# Design report: a minibinder for a metallophosphoesterase

The target was a metallophosphoesterase; the sequence shown may be a single domain of it.

Target sequence: MKIRYCSDLHLEFADNKEYIRNNPIEPIADILILAGDIVPFKIMDEHKDFFDYISRNFETTFWIPGNHEYYYYKVDSSSFLDTKIRENVFLVNNCVKEVSGVNLIFSTLWSNISKAKHWTIQQAISDFKVIKCNNRLFNVDDYNLLHKESISFIQKALAVKSDNKNIVVTHHTPTFVNYPEKYINSKINEAFATNLTDFIEENDIDYWIYGHHHSNVNDFQIGNTKLVTNQLGYVKYNENVDFNSKAFIKI

Starting minibinder sequence: GLDKLDIEDLREDAVMLGMSFEDAEKMDKDELVDFIYEEYKKQLGIKMTREEFIEYLAKLLPMLFQY

Folding the sequences together gives this model.
Amino acid sequence: MKIRYCSDLHLEFADNKEYIRNNPIEPIADILILAGDIVPFKIMDEHKDFFDYISRNFETTFWIPGNHEYYYYKVDSSSFLDTKIRENVFLVNNCVKEVSGVNLIFSTLWSNISKAKHWTIQQAISDFKVIKCNNRLFNVDDYNLLHKESISFIQKALAVKSDNKNIVVTHHTPTFVNYPEKYINSKINEAFATNLTDFIEENDIDYWIYGHHHSNVNDFQIGNTKLVTNQLGYVKYNENVDFNSKAFIKI
Amino acid sequence: GLDKLDIEDLREDAVMLGMSFEDAEKMDKDELVDFIYEEYKKQLGIKMTREEFIEYLAKLLPMLFQY
């Protein structure tokens, strides 16, 4: 089974939309995984061509939300999703899909924003300016609760005994190991990544797919887990240089 | 003032709020700000004047493209 993966396509931006039109995701895989920040929910109906393309060219597609999916939209306090977008394209969050002896464990993840960084991050990132939760602006407490729900879900999913391989798919980065050098001193890193390094080592995970920070790094190992990422990022800022339209996992 | 706002940032925000790519290309800064301002009043319940909103937007738009 071949699994194609990517994230951070940001089709809401003209340069990104044009890039994907000219460099379509290559249909050499059975499953496509879209690991968040693909297109905001508010405007996804303006991108039917993209969803039609992936529906025609992959047997099954799974799309998890990133933070940008909720821009100018709302996130519910319970963020579970299992919704059909096309006959073979599914919007999923905090659920497990079993395919051909593989458990695909889907969660946005978010991250934990500490008390020490609460004010700095709340002022610095647009998540807290344009997302609604409970009929008000999304705040750091809402954010951290979503993270706690994601962690609890992932822990429960991995505790189920099976002979299946486990692939975890998140939008937010699950570790600061091999973190992009250009961001190492950023005061807002807690909004990109969370430290699950010990959790990854202690669990039976074959692959972890992630995104969000727009800076691709080579595949690397934590214990027996291979961490992989394939992020388009903002084309107008040349973040697409290491994007691979042919990236896949063979299982 | 409007001079603090990048027109490409305004176009991108307008598109996220539901303006077509084609329409966003055709509008000037005032038209884009008017559209964004009306959407913020409707969706986010802001109580700012247009002038106050322009200053707020000048701080917000650079943030939208960092995540």

The structures and all effects on binding described here are computed, plausible estimates from a structure prediction model, and none was measured in an experiment.

## 1. M63K

The first candidate carried the change M63K, and its predicted binding was much weaker than that of the parent, here the starting design. Position 63 lies on the binder's helix 4, where M63 packed against the target's A124, I125 and K129. With K63 the model gave no pose reliable enough to read contacts from. A likely reason is charge: lysine put a positive group where a nonpolar side chain had sat, close to the target's own positive K129. The parent was kept.

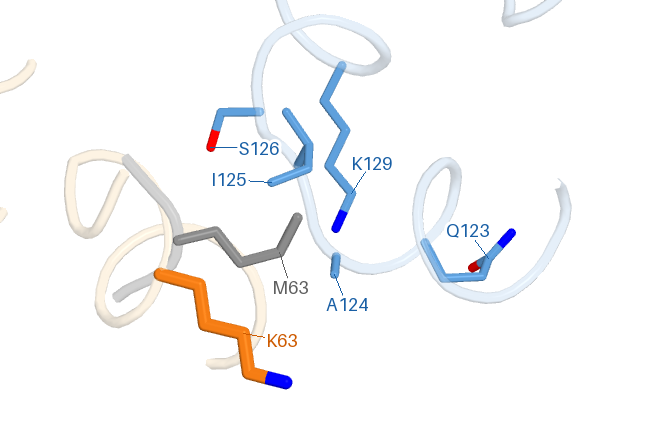
M63K near the target's Q123, A124, I125, S126 and K129, with the old side chain in gray, the new one in orange and the target's residues in blue. The close-ups each come from a single predicted structure, whose polar contacts are dashed; the discussion ignores those that don't recur across predictions.

## 2. M16L

The change M16L, on helix 1 of the binder, gave weaker predicted binding. M16 lay against the target's E12 and Y72, and L16 touched the same two residues, so the listed contacts do not account for the loss. Both side chains are nonpolar, but leucine is branched and less flexible than methionine, which may have made it a poorer match to this surface. M16 stayed in the parent.

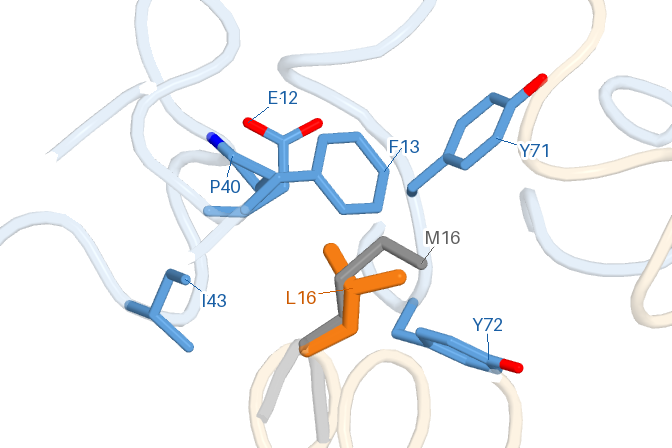
M16L with the target's E12, F13, P40, I43, Y71 and Y72.

## 3. L64V

Next came L64V, on helix 4, and predicted binding was much weaker. In the parent, L64 packed on the target's Y71, S126 and V130. V64 still met Y71 and S126, and its backbone formed a hydrogen bond with S126, but the contact with V130 was gone. Valine is the shorter side chain, so it probably filled less of the space beside these residues. The added backbone bond did not make up for that in the prediction, and L64 was retained.

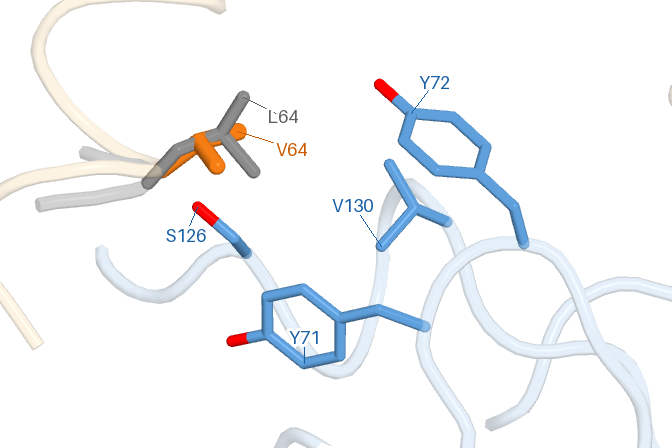
L64V with the target's Y71, Y72, S126 and V130.

## 4. M63Y

This candidate returned to position 63 with the change M63Y, and again the predicted binding was much weaker. Where M63 had packed on the target's A124, I125 and K129, Y63 only grazed S126. Elsewhere, the binder's M16 gained contacts with the target's P40 and Y71, and the backbone of L64 formed a hydrogen bond with S126. Tyrosine is bulkier and more rigid than methionine, and it probably could not settle into the same place. The parent did not change.

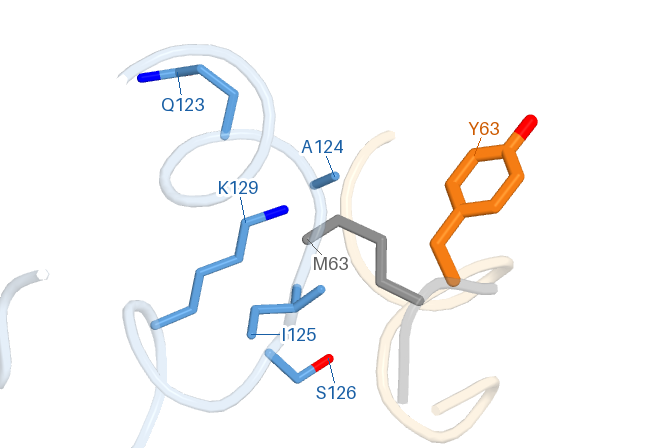
M63Y with the target's Q123, A124, I125, S126 and K129.

## 5. L64Q

The change L64Q left predicted binding much weaker. L64 had offered a purely nonpolar surface to the target's Y71, S126 and V130. Q64 is similar in length but ends in a polar amide, and the model found no dependable pose for this candidate, so its contacts cannot be compared. The inference is that a polar group was costly where leucine had packed. L64 remained in the parent.

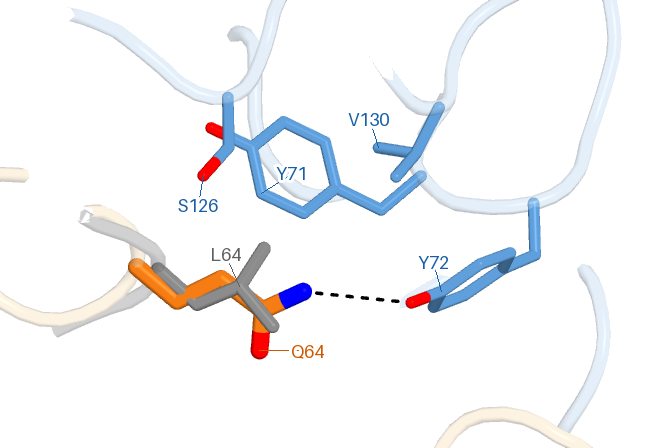
L64Q with the target's Y71, Y72, S126 and V130.

## 6. L17A

With L17A, on helix 1, the candidate showed weaker predicted binding. L17 packed on the target's Y72, and A17 still touched it. Other contacts shifted: the binder's M16 reached the target's Y71, its E39 formed a salt bridge with K42, and the side chain of its Y40 exchanged a hydrogen bond with Y72 for one to the backbone of K129. Alanine is much smaller than leucine and probably covered less of the Y72 ring. L17 was kept.

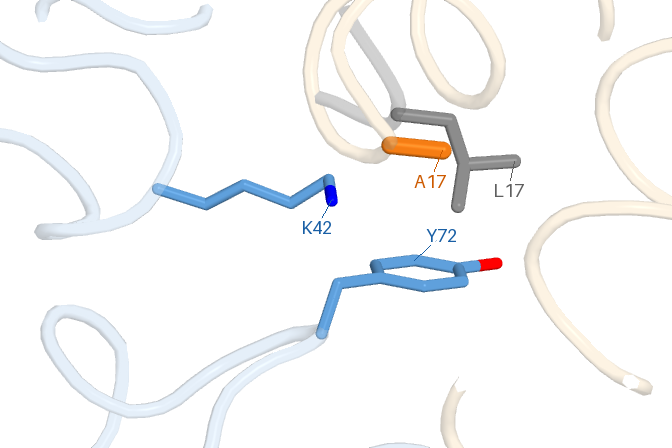
L17A with the target's K42 and Y72.

## 7. Y67H

The change Y67H, in the loop at the binder's C-terminal end, gave stronger predicted binding. In the parent, the backbone of Y67 formed hydrogen bonds with the target's H68 and Y234, and its ring packed on I188 and F192. H67 was seen packing on Y237 instead. That is a smaller set of contacts, so they do not explain the gain. Histidine is the smaller and more polar of the two aromatic side chains, but nothing here shows that this was the cause. The candidate became the new parent, carrying H67.

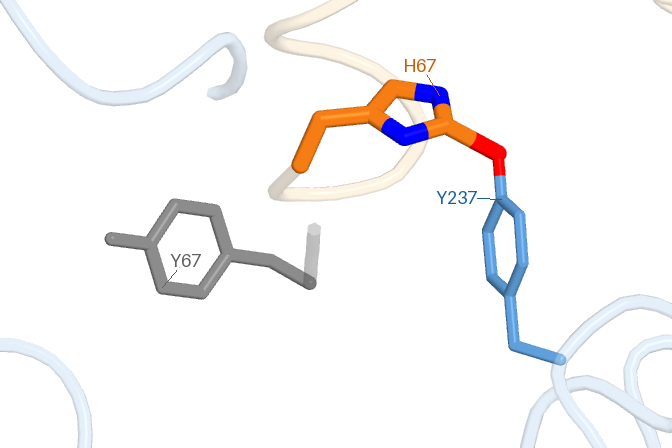
Y67H with the target's Y237, the old binder laid onto the new pose.

## 8. Y56D

Y56D, on helix 4, made predicted binding much weaker. Y56 had only a slight contact with the target's K129. An acidic side chain might have been expected to suit that lysine, yet the model returned no trustworthy pose with D56. Opposite charge alone was evidently not enough in the prediction, and so light a contact in the parent does not explain so large a loss. Y56 stayed.

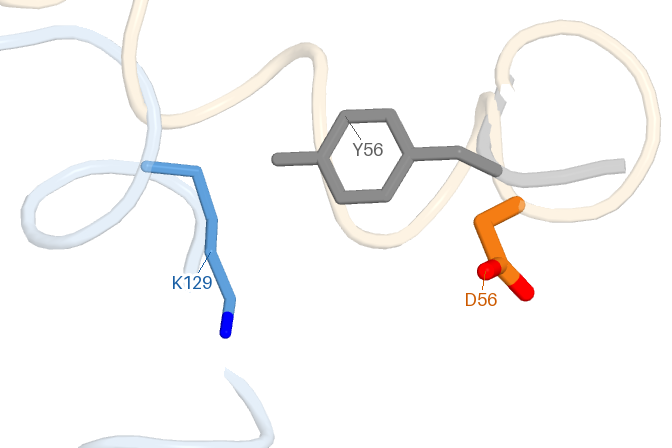
Y56D near the target's K129, the variant laid onto the earlier design's pose.

## 9. Y56L

At the same position, the change Y56L also produced much weaker predicted binding. The slight touch on the target's K129 disappeared, and L56 held no lasting contact with the target. Meanwhile the binder's H67 picked up packing against the target's Y183 and H214, which did not rescue the candidate. Leucine lacks tyrosine's ring and hydroxyl, but the contacts do not show why losing them should matter this much. The parent was unchanged.

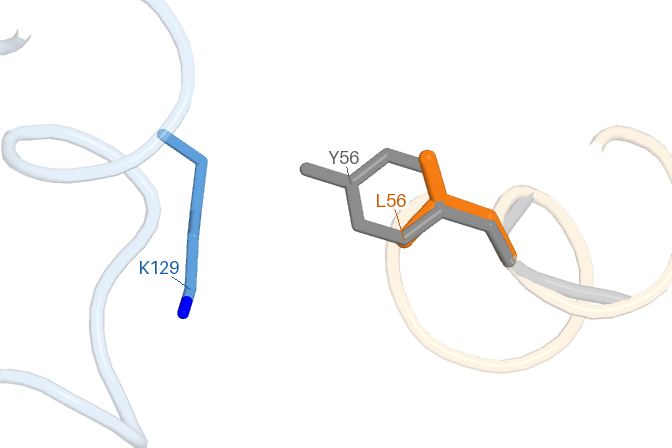
Y56L near the target's K129.

## 10. F65T

F65T, on helix 4, gave stronger predicted binding. F65 had packed on the target's F13 and Y237. T65 kept its contact with F13, packed on K236 and formed a hydrogen bond with Y237. Threonine has a hydroxyl group and phenylalanine has none, so the new bond to Y237 may have helped. The candidate replaced its predecessor as the parent, which now carried both H67 and T65.

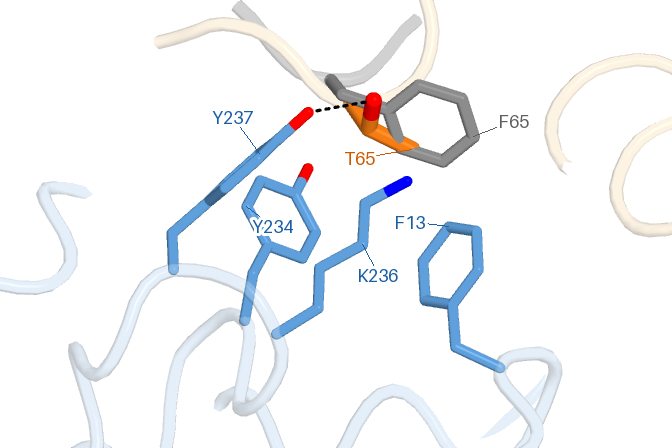
F65T with the target's F13, Y234, K236 and Y237.

## 11. F21K

Predicted binding was weaker with F21K, on helix 2. F21 packed on the target's E12, A14, K17 and H47, whereas K21 held no steady contact with the target. The salt bridge between the binder's E12 and the target's K236 was also lost, while the binder's L44 gained a contact with V130. The likely reason is that lysine could not replace the broad nonpolar ring of phenylalanine. F21 was retained.

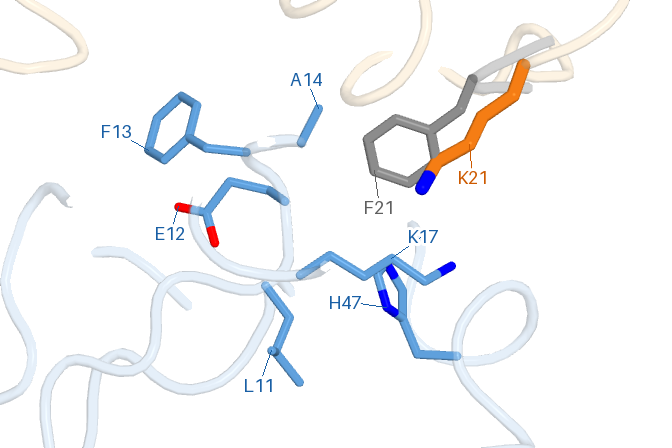
F21K with the target's L11, E12, F13, A14, K17 and H47.

## 12. L64G

The change L64G brought much weaker predicted binding. In this parent, L64 packed on the target's Y71. Glycine has no side chain to take over that contact, and the model gave no reliable pose for the candidate. Glycine also tends to loosen a helix, but the missing nonpolar side chain is the simpler inference. L64 stayed in the parent.

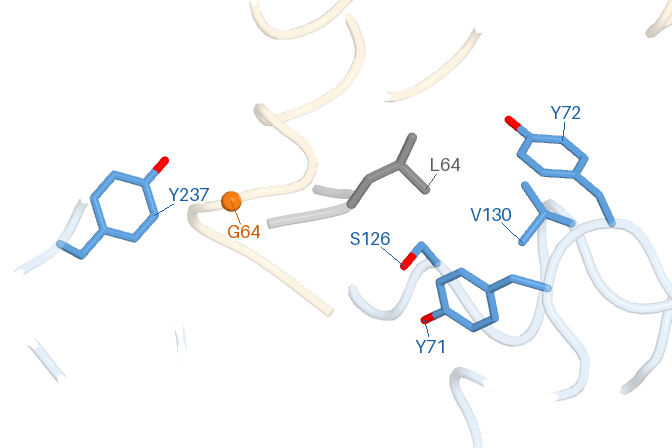
L64G with the target's Y71, Y72, S126, V130 and Y237, the variant laid onto the earlier design's pose.

## 13. L17I

L17I weakened predicted binding. Both L17 and I17 packed on the target's Y72, so the recorded contact was the same before and after. The two side chains contain the same atoms and differ only in where they branch, which suggests that shape, and not just nonpolar character, mattered beside this ring. The parent kept L17.

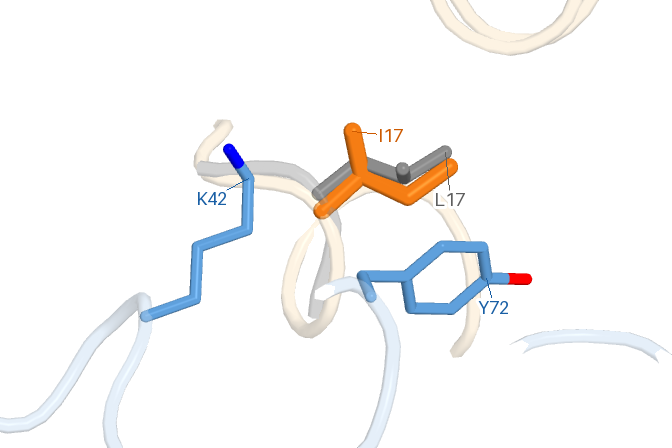
L17I with the target's K42 and Y72.

## 14. Y40H

The change Y40H, on helix 3, gave stronger predicted binding. Y40 made a hydrogen bond to the target's Y72 and packed on it, and H40 did both as well. Nearby, the binder's L44 and L60 each gained a contact with V130. Histidine is aromatic and polar like tyrosine but smaller, so it could keep both interactions with Y72 while perhaps letting its neighbors sit closer. The candidate became the parent, with H40, T65 and H67 together.

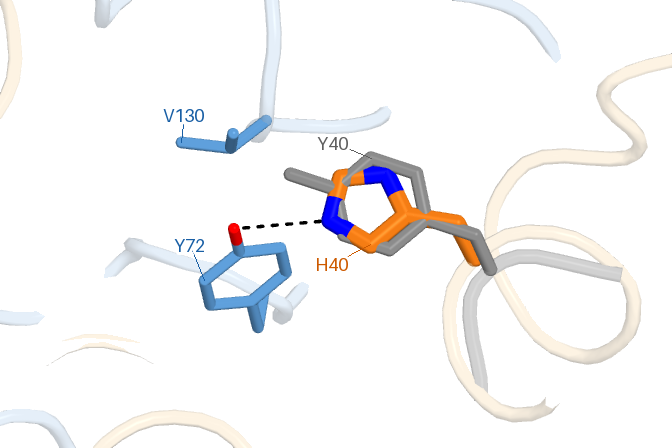
Y40H with the target's Y72 and V130.

## 15. L44F

With L44F, on helix 3, predicted binding was essentially unchanged. L44 packed on the target's Y72, V130 and K132. F44 kept all of these and also reached L137, as a larger side chain plausibly could. The extra contact brought no predicted benefit, so the parent kept L44.

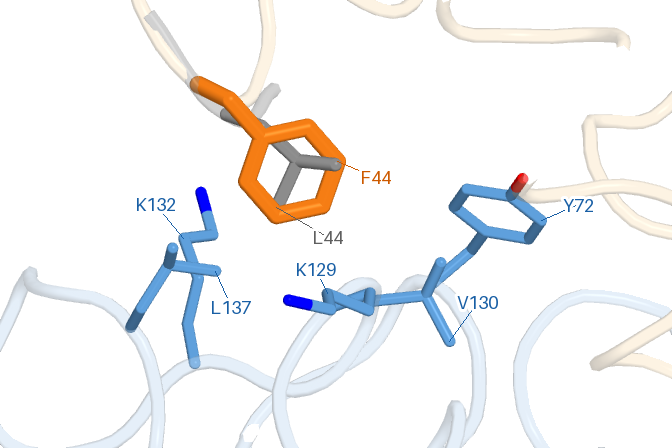
L44F with the target's Y72, K129, V130, K132 and L137.

## 16. Y56I

Y56I gave weaker predicted binding. The light touch of Y56 on the target's K129 was lost, I56 found no stable contact of its own, and the binder's H67 no longer packed on Y234. Like leucine, isoleucine is nonpolar and has no ring or hydroxyl. Even so, the target contacts alone leave the importance of Y56 unexplained. It was kept.

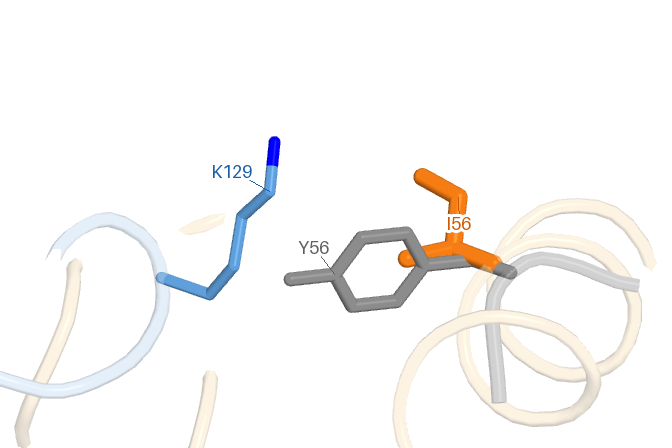
Y56I near the target's K129.

## 17. H67Y

The change H67Y restored the starting residue at position 67, and predicted binding stayed about the same. H67 packed on the target's Y183, F192, H214 and Y234, while Y67 touched only F192. The narrower contact carried no visible penalty, which suggests that the histidine's wider set of contacts contributed little in this parent. The candidate was not carried forward.

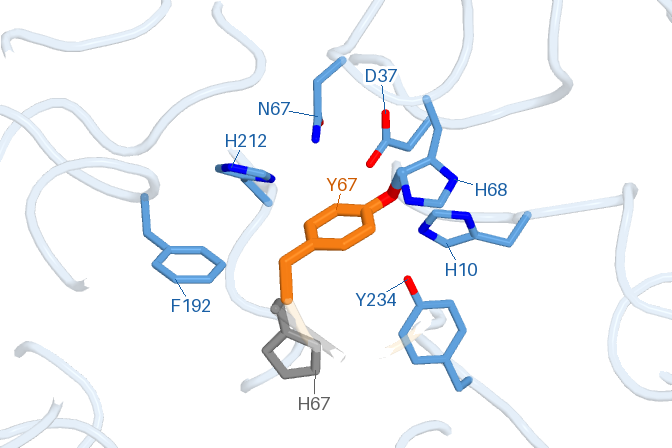
H67Y with the target's H10, D37, N67, H68, F192, H212 and Y234.

## Final design

The best design was therefore the parent from the Y40H trial, which combined Y40H, F65T and Y67H. Its predicted binding was much stronger than that of the starting design.

Final minibinder sequence: GLDKLDIEDLREDAVMLGMSFEDAEKMDKDELVDFIYEEHKKQLGIKMTREEFIEYLAKLLPMLTQH

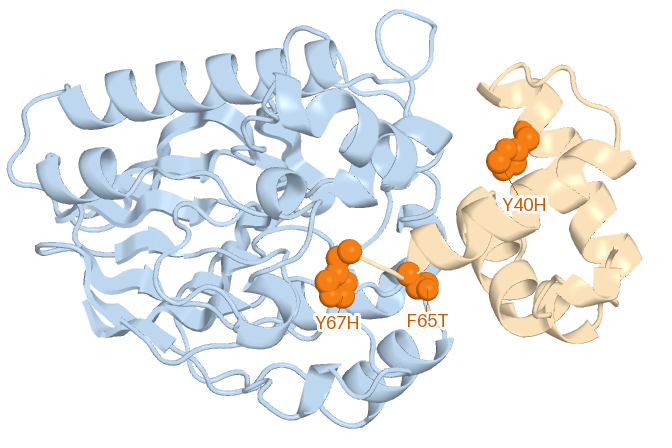
The whole final complex, with the target in pale blue, the binder in pale orange and the side chains that differ from the start as orange spheres.

## What this target favors in a binder

The predictions favor a nonpolar core on helix 4. Position 64 calls for leucine: shorter, polar and absent side chains all cost much predicted binding beside the target's Y71. Position 63 favors methionine next to A124, I125 and K129, where both a positive charge and a bulky ring did badly.

Around the target's Y72, the predictions favor leucine at 17 and methionine at 16, and even close nonpolar substitutes were weaker. Position 40 suits a side chain that is both aromatic and polar, with histidine ahead of tyrosine. Position 44 accepts leucine or phenylalanine.

Position 21 favors phenylalanine over lysine against E12, A14, K17 and H47. At 65, threonine was preferred to phenylalanine, possibly for its hydrogen bond to Y237. The binder's D9 and E12 form salt bridges with K236, and its D13 a hydrogen bond with Y72; these acidic residues were never varied, so their value is only inferred.

Two positions call for caution. Tyrosine at 56 is best left alone, although its faint contact with K129 does not explain why. At 67, histidine helped in the starting design, yet tyrosine did equally well later, so either looks acceptable.

The main things to avoid are polar or shortened side chains at 64, lysine at 21 or 63, and the assumption that more contacts, or the same contacts, mean equal or better predicted binding.